The target is a MaoC family dehydratase from Dehalococcoidia bacterium, or possibly one domain of it. Proteins of this family typically act on thioester-linked acyl substrates. Its sequence, as modeled here, is: MLPAPGEELNLGRWVVDDEFVQEYLGAVEDSSPIYREVDAVPPLALAARALGALLEELSLPPGAIHGAQELDCRRMVRHGEEVSCIARPSRPMRRGDWQFVTFDFTLYGANDEPVVSGKSTVLIPG

The site combines a strand running from Ile65 to Cys73, helical surfaces around Tyr24 to Val28 and Leu44 to Glu56, and loops that include Leu58 to Ala64 and Arg74 to Met76. Much of it is greasy, with acidic points at Asp30, Glu56, Glu70 and Asp72. Every structure and every binding outcome described here was computed, not measured in a laboratory.

The binder is a 63-residue miniprotein, and its starting sequence was: MHFKLVTEFLIPLDITKEMSEEERREALLEHTRQLAEVVREAVKKDPSLASILLGGGAVRRNQ

Predicted starting complex, target first:
Amino acid sequence: MLPAPGEELNLGRWVVDDEFVQEYLGAVEDSSPIYREVDAVPPLALAARALGALLEELSLPPGAIHGAQELDCRRMVRHGEEVSCIARPSRPMRRGDWQFVTFDFTLYGANDEPVVSGKSTVLIPG
Amino acid sequence: MHFKLVTEFLIPLDITKEMSEEERREALLEHTRQLAEVVREAVKKDPSLASILLGGGAVRRNQ
Repeated sequence: MLPAPGEELNLGRWVVDDEFVQEYLGAVEDSSPIYREVDAVPPLALAARALGALLEELSLPPGAIHGAQELDCRRMVRHGEEVSCIARPSRPMRRGDWQFVTFDFTLYGANDEPVVSGKSTVLIPG
Repeated sequence: MHFKLVTEFLIPLDITKEMSEEERREALLEHTRQLAEVVREAVKKDPSLASILLGGGAVRRNQ
């Protein structure tokens, strides 16, 4: 169900294109036309994609809660740039009827440089 | 340009492998919408950070 603490999860490589960005902008209800003409990808769109890829790798039980998000943006990602994502889970920490797990992730852009990193904190019942 | 955001909230993750691929995609989009709203509120007093993080920005004039 959960990976071992510290286990490196390869969440894949993605080409960040216009379709990806438009899906995000639609979801966050931002209709500004500037994103169709700017060669930059919103960092929160990348964090959301990383979370989605993480959830595809994990089998979270029903009732899980996203409890915190950290984001460290080092540069903007451009449309058409390929990024790769690696994540590592923490050791679960029990607090009452919940287990707290963090997932540290890093997106690497062109030249394998880190471009965005973050931490998603998930609360799991049981 | 470097920035760091730390935000705490409680948003359900109702995205499981028992769901169809389409259901998971739609649920993730809804989760993303909720996350963006929480982040927007957290950074509302710093509009340039909000623009950078969420992709919000200056209104483009069509003239």

In the starting model, the binder's first strand paired with the target strand through backbone hydrogen bonds from Phe3, Leu5, Thr7 and Phe9. Its first helix lay over the target's helices, where His31 hydrogen-bonded to target His66. Its second helix placed Leu53 and Leu54 near target Leu44.

The first round made the substitution Val6Ala, on the first strand. The modeled complex suggested that it left binding about where the starting design had it, so the starting design remained the current lead. Val6 had rested against target Glu70, and the smaller Ala6 still did. The trimmed side chain probably mattered little because that one contact survived.

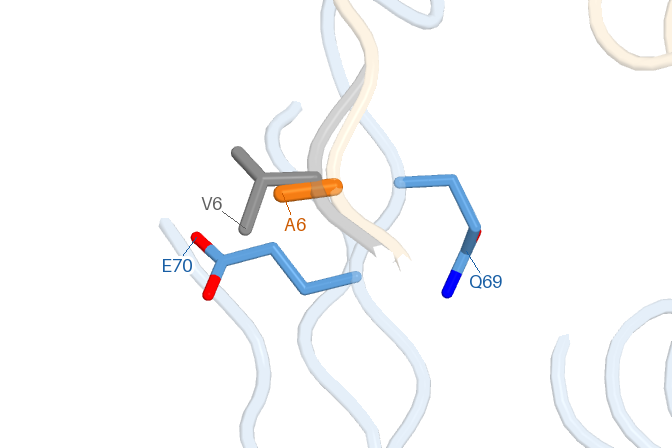
Close-up of Val6Ala beside target residues Gln69 and Glu70, with the old side chain in gray, the new one in orange and the target's residues in blue. Each close-up shows one of several predicted models, with close polar atoms joined by dashes; the discussion ignores those that don't recur across predictions.

The second round combined Thr7Val on the first strand with Leu28Phe on the first helix. Binding to the target was what was assessed, and the variant was predicted to bind more strongly than the current lead, so it became the new one. Val7 kept the backbone hydrogen bond to target Gln69. Leu28 had touched only Gly52, whereas Phe28 spread over Ala48, Leu51, Gly52 and Leu55. The larger aromatic surface may have helped, but the two substitutions were not separated. Asp14 also gained a hydrogen bond to the backbone of target Gly63.

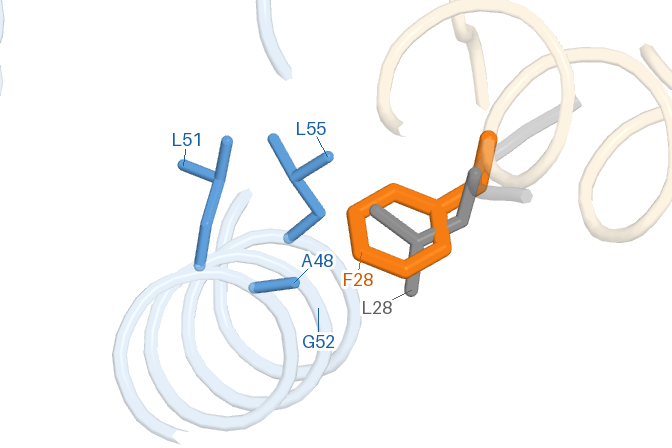
Close-up of Leu28Phe with target residues Ala48, Leu51, Gly52 and Leu55.

The third round made Met1Gln, at the binder's very start. Predicted binding went up, and Gln1 was carried forward. Met1 had lain against target Met76, while Gln1 made only light contact with Cys73, Arg74, Arg75 and Met76. Elsewhere, the binder's Ile52 came to rest on target Leu71. The contacts at position 1 do not account for the gain.

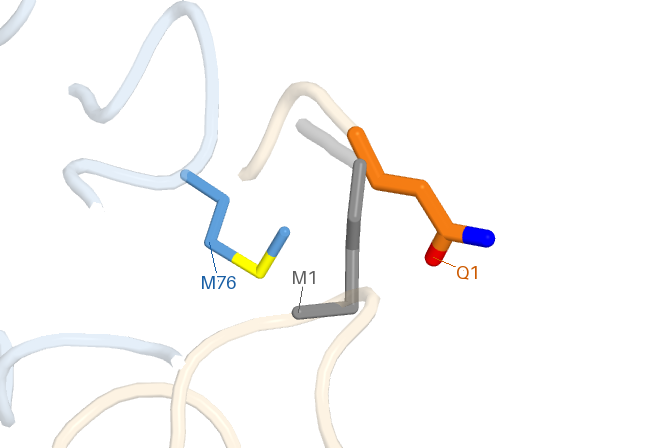
Close-up of Met1Gln near target residue Met76.

The fourth round joined Leu10Val, Asp14Asn and Thr32Phe. Against the current lead, this variant lost on predicted affinity and was set aside. Val10 still touched target Ile65. Asn14 no longer held the backbone of Gly63, as Asp14 had. Phe32 gave up Tyr24 for Leu44, Ala47, Ala48 and Leu51. The added aromatic contact evidently did not make up for whatever was lost, perhaps the hydrogen bond from Asp14, though no single substitution can be blamed.

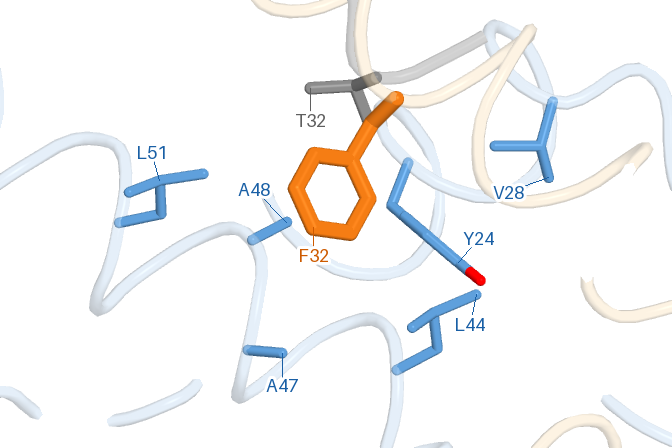
Close-up of Thr32Phe with target residues Tyr24, Val28, Leu44, Ala47, Ala48 and Leu51.

The fifth round returned to Val6Ala, now in the context of Val7, Phe28 and Gln1. Binding was presumably maintained, with no clear difference from the current lead, which stayed unchanged. As before, both the valine and the alanine rested against target Glu70. The likeliest reading is again that this position needs little side-chain bulk.

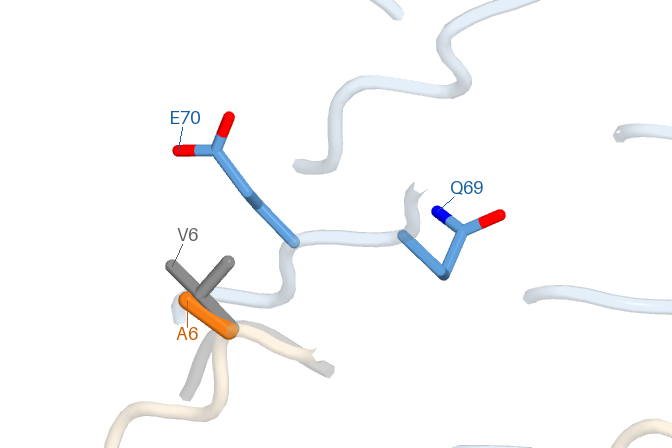
Close-up of Val6Ala, made in the later background, with target residues Gln69 and Glu70.

The sixth round brought together Glu8Asn, Phe9Pro and Phe28His. The modeled association with the target seemed to improve, and all three were kept. Glu8 had made only light contact, whereas Asn8 hydrogen-bonded to the backbone of Gly67. Pro9 gave up Phe9's backbone hydrogen bond to Gly67 and much of its packing, keeping Ala68. His28 exchanged a broad greasy contact for a hydrogen bond to the backbone of Ala48, while still touching Gly52. New polar contacts may have outweighed the lost surface, but the three effects cannot be told apart.

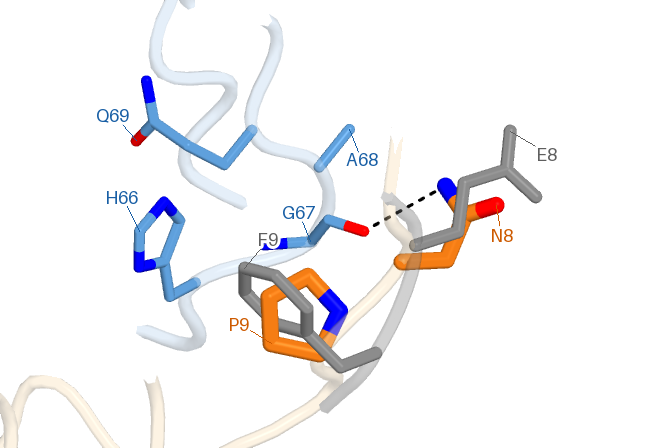
Close-up of Phe9Pro and Glu8Asn with target residues His66, Gly67, Ala68 and Gln69.

The seventh round made His31Asn, on the first helix. The modeled complex suggested that this loosened binding relative to the current lead, so His31 was retained. His31 had both hydrogen-bonded to target His66 and lain against it; Asn31 made no lasting contact with the target. Pro9 did gain contact with His66, but that was apparently not enough. The smaller, non-aromatic side chain probably could not replace the histidine's double role.

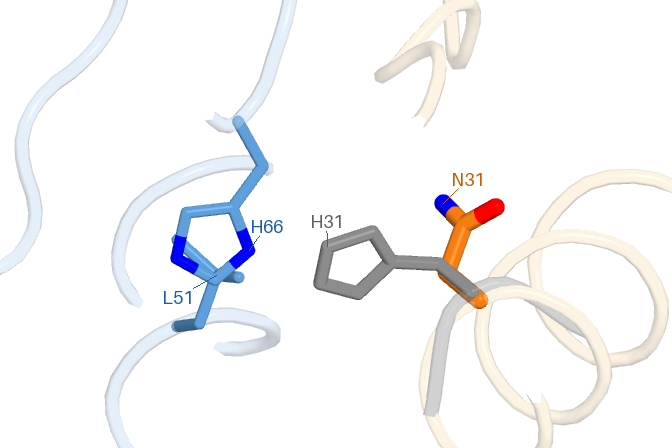
Close-up of His31Asn with target residues Leu51 and His66.

The eighth round paired His28Phe with Gly55Ile, the latter in the loop after the second helix. Assessed for binding to the target, the variant was predicted to bind less strongly than the current lead, and neither substitution was kept. Phe28 regained its wide contact with Ala48, Leu51, Gly52 and Leu55 but lost the hydrogen bond to Ala48's backbone. Ile55 lay against Met76, where Gly55 had made a backbone hydrogen bond. The salt bridge between the binder's Arg40 and target Asp30 also disappeared. Extra greasy surface did not offset these polar losses, though the two substitutions' shares remain unknown.

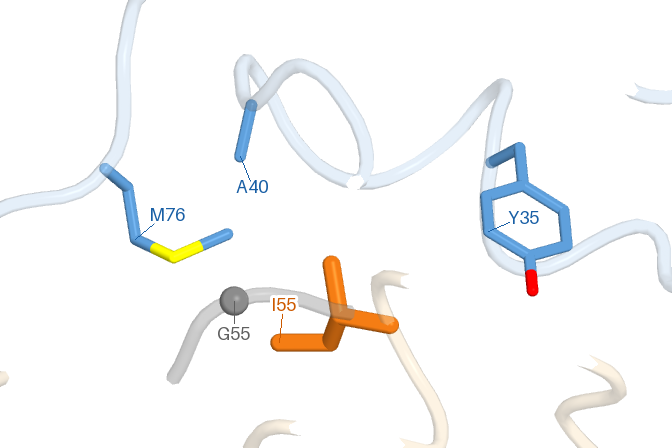
Close-up of Gly55Ile with target residues Tyr35, Ala40 and Met76, the old binder laid onto the new pose.

The ninth round combined Pro9Ala with Gly55Ala. Predicted binding went down, and the current lead stood. Ala9 recovered a backbone hydrogen bond to target Gly67, but Asn8 lost its own bond to that residue's backbone. Ala55 touched Tyr35 and Pro42 in place of Gly55's backbone bond to Met76. One plausible cost was the exchange of hydrogen bonds for small apolar contacts, but the pair was never split.

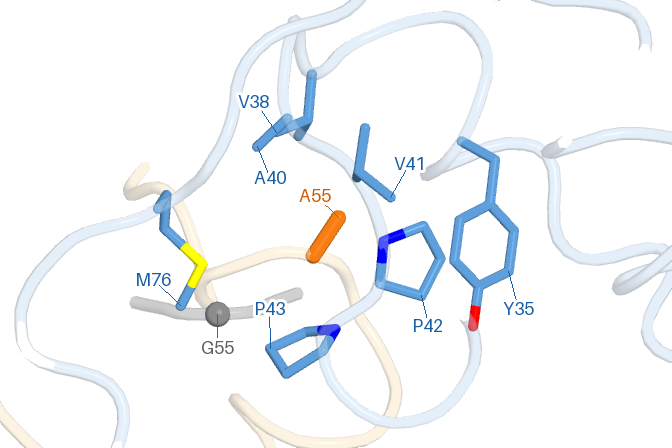
Close-up of Gly55Ala with target residues Tyr35, Val38, Ala40, Val41, Pro42, Pro43 and Met76, the old binder laid onto the new pose.

The tenth round made Leu5His, in the middle of the first strand. Against the current lead, the variant won on predicted affinity, and His5 was carried forward. The backbone hydrogen bond to target Leu71 was the same before and after, and His5's side chain made no contact of its own. Nearby, Phe3 settled against Pro43 and Cys73, and Lys4 against Glu70, while Arg24 lost a salt bridge with Glu56. The gain may have come through the neighbors, since position 5 itself does not explain it.

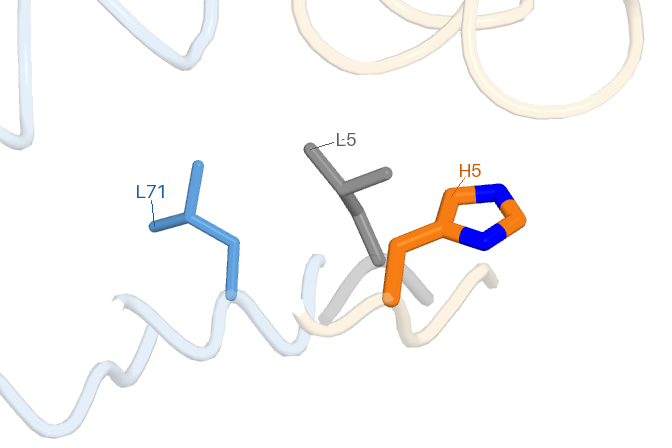
Close-up of Leu5His with target residue Leu71.

The eleventh round joined Leu13Gln, in the loop before the first helix, with Leu54Glu on the second helix. Binding was presumably reduced, and by a large margin, so both leucines stayed. Leu13 had filled a greasy pocket formed by Leu51, Leu55, Leu60, His66 and Val122. Gln13 kept its backbone bond to Ala64 but touched fewer apolar residues. Leu54 had lain against Ile34 and Tyr35; Glu54 had only a backbone hydrogen bond to target Arg36. Placing polar and charged groups where greasy ones had been buried is the probable cause, in unknown proportions.

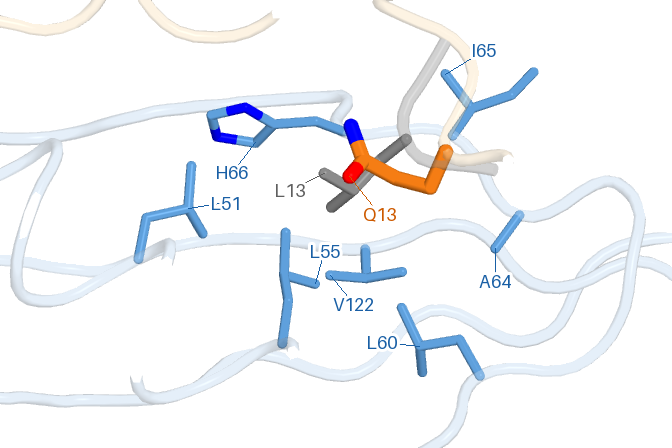
Close-up of Leu13Gln with target residues Leu51, Leu55, Leu60, Ala64, Ile65, His66 and Val122.

The twelfth round combined Phe3Pro, Ile15Leu and Arg61Gln. The modeled association with the target seemed to deteriorate badly, and none was adopted. Phe3 had rested against Pro43 and Cys73 and shared a backbone hydrogen bond with Cys73; Pro3 kept only a faint contact with Asp72. Lys4 also lost its salt bridge with Glu70. Leu15 gained contact with Leu55, and position 61 had no lasting contact either way. The lost aromatic anchor is the likeliest culprit, though the substitutions came together.

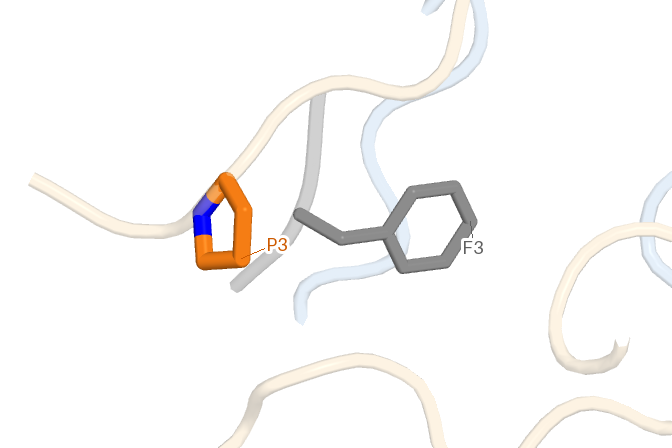
Close-up of Phe3Pro, the old binder laid onto the new pose, with no target residue close enough to be drawn.

The thirteenth round made Val59Ile, in the binder's C-terminal loop. The modeled complex suggested that this did not appreciably change binding, and the current lead kept Val59. The valine had only grazed target Glu37, while the larger isoleucine rested against it. Arg24 lost one hydrogen bond, to the backbone of Leu58. A little more apolar surface beside an acidic residue probably had little to offer.

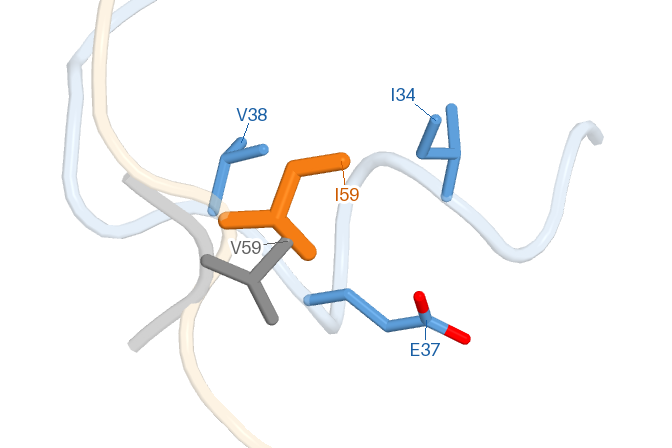
Close-up of Val59Ile with target residues Ile34, Glu37 and Val38.

The fourteenth round made His2Met, just before the first strand. Tested for binding to the target, the variant was predicted to bind about as strongly as the current lead, which therefore stayed in place. His2 had hydrogen-bonded to Asp72 and lain against Cys73 and Arg74. Met2 instead formed a backbone hydrogen bond with Cys73 and touched Cys73, Arg75 and Met76. One set of contacts seems to have replaced the other at roughly equal value.

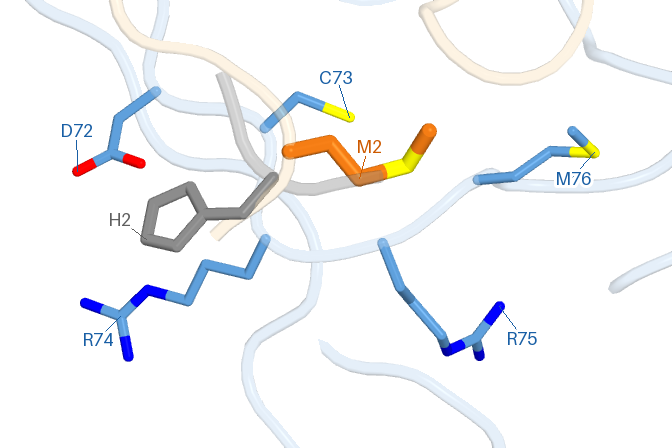
Close-up of His2Met with target residues Asp72, Cys73, Arg74, Arg75 and Met76.

The fifteenth round made Leu53Phe, on the second helix. Predicted binding went down, and Leu53 was retained. The leucine had touched Tyr24, Tyr35, Pro42, Pro43 and Leu44 lightly, whereas Phe53 pressed on Leu44 alone. Val39 lost its own contact with Leu44, and Arg24 lost its hydrogen bonds to the backbones of Leu55 and Leu58. The bulkier ring may have fitted less well among its neighbors.

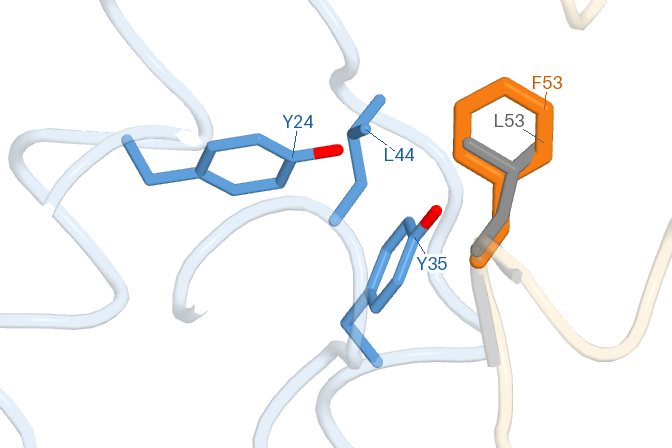
Close-up of Leu53Phe with target residues Tyr24, Tyr35 and Leu44.

The sixteenth round made Leu53Pro at the same position. Against the current lead, it lost on predicted affinity by a wide margin and was not kept. Pro53 actually gained firm contacts with Ile34, Tyr35, Val38 and Met76, but Lys4 lost its salt bridge with Glu70. Proline tends to disrupt helices, so a disturbed second helix may have cost more than the new contacts returned.

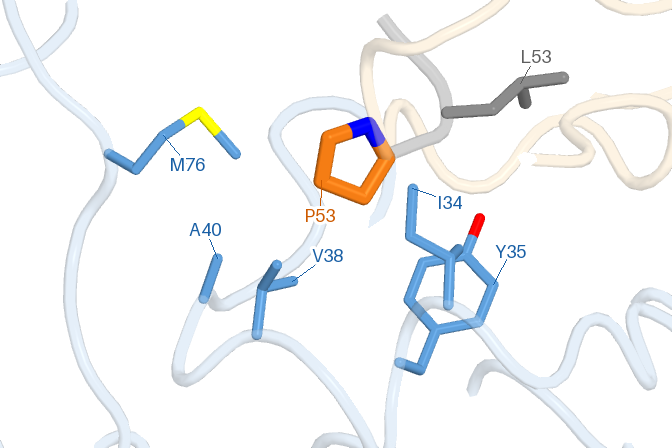
Close-up of Leu53Pro with target residues Ile34, Tyr35, Val38, Ala40 and Met76, the old binder laid onto the new pose.

The seventeenth round made Leu29Val, on the first helix. Binding was presumably maintained, with no clear gain or loss, and the current lead kept Leu29. The leucine had brushed target Ala27, and the shorter valine rested against it. Such a small apolar partner probably makes little distinction between the two.

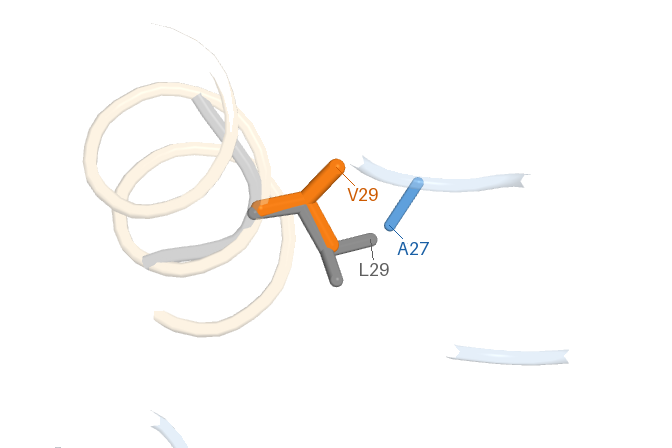
Close-up of Leu29Val with target residue Ala27.

That was the last round, and the best design overall was the lead set in the tenth. It differed from the start by Met1Gln, Leu5His, Thr7Val, Glu8Asn, Phe9Pro and Leu28His, and was predicted to bind far more strongly. Its sequence is: QHFKHVVNPLIPLDITKEMSEEERREAHLEHTRQLAEVVREAVKKDPSLASILLGGGAVRRNQ

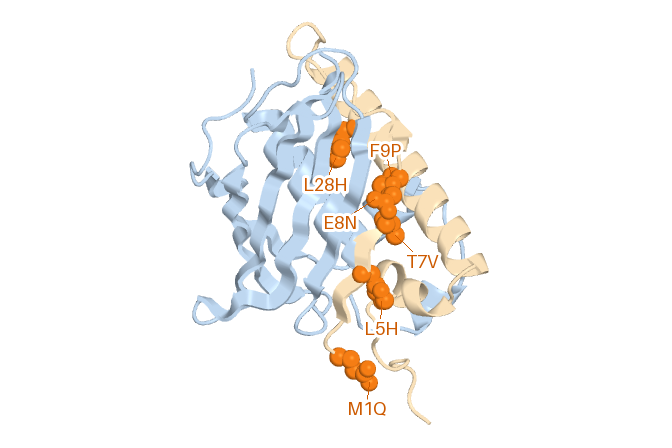
The whole final complex, with the target in pale blue, the binder in pale orange and the side chains that differ from the start as orange spheres.

Taken together, the predictions favor a binder that pairs a strand with target residues 65 to 73 and covers the neighboring helices with well-placed apolar side chains. Phe3 appears to anchor the strand against Pro43 and Cys73, Leu13 to fill the pocket around Leu55, Leu60 and Val122, and Leu54 to cover Ile34 and Tyr35. Replacing these residues accompanied large predicted losses, though always alongside other substitutions. Leu53 is better supported, since phenylalanine and proline each did worse there on their own.

Polar groups earn their place at particular points. His31 suits target His66, and asparagine alone could not stand in for it. His28 and Asn8 reach backbone groups of the target, and Lys4 and Arg40 meet the acidic Glu70 and Asp30. Asp14 probably helps at Gly63, but its loss was never tested alone. Glutamine at position 1 and histidine at position 5 were each favored singly, for reasons the contacts leave open.

Positions 2, 6, 29 and 59 tolerated the changes tried, so they offer freedom more than affinity. The predictions advise against putting polar or charged side chains in the greasy pockets, proline at positions 3 or 53, and extra bulk simply for the sake of contact. Gly55 is best left alone for now, although both of its replacements were tested alongside another change.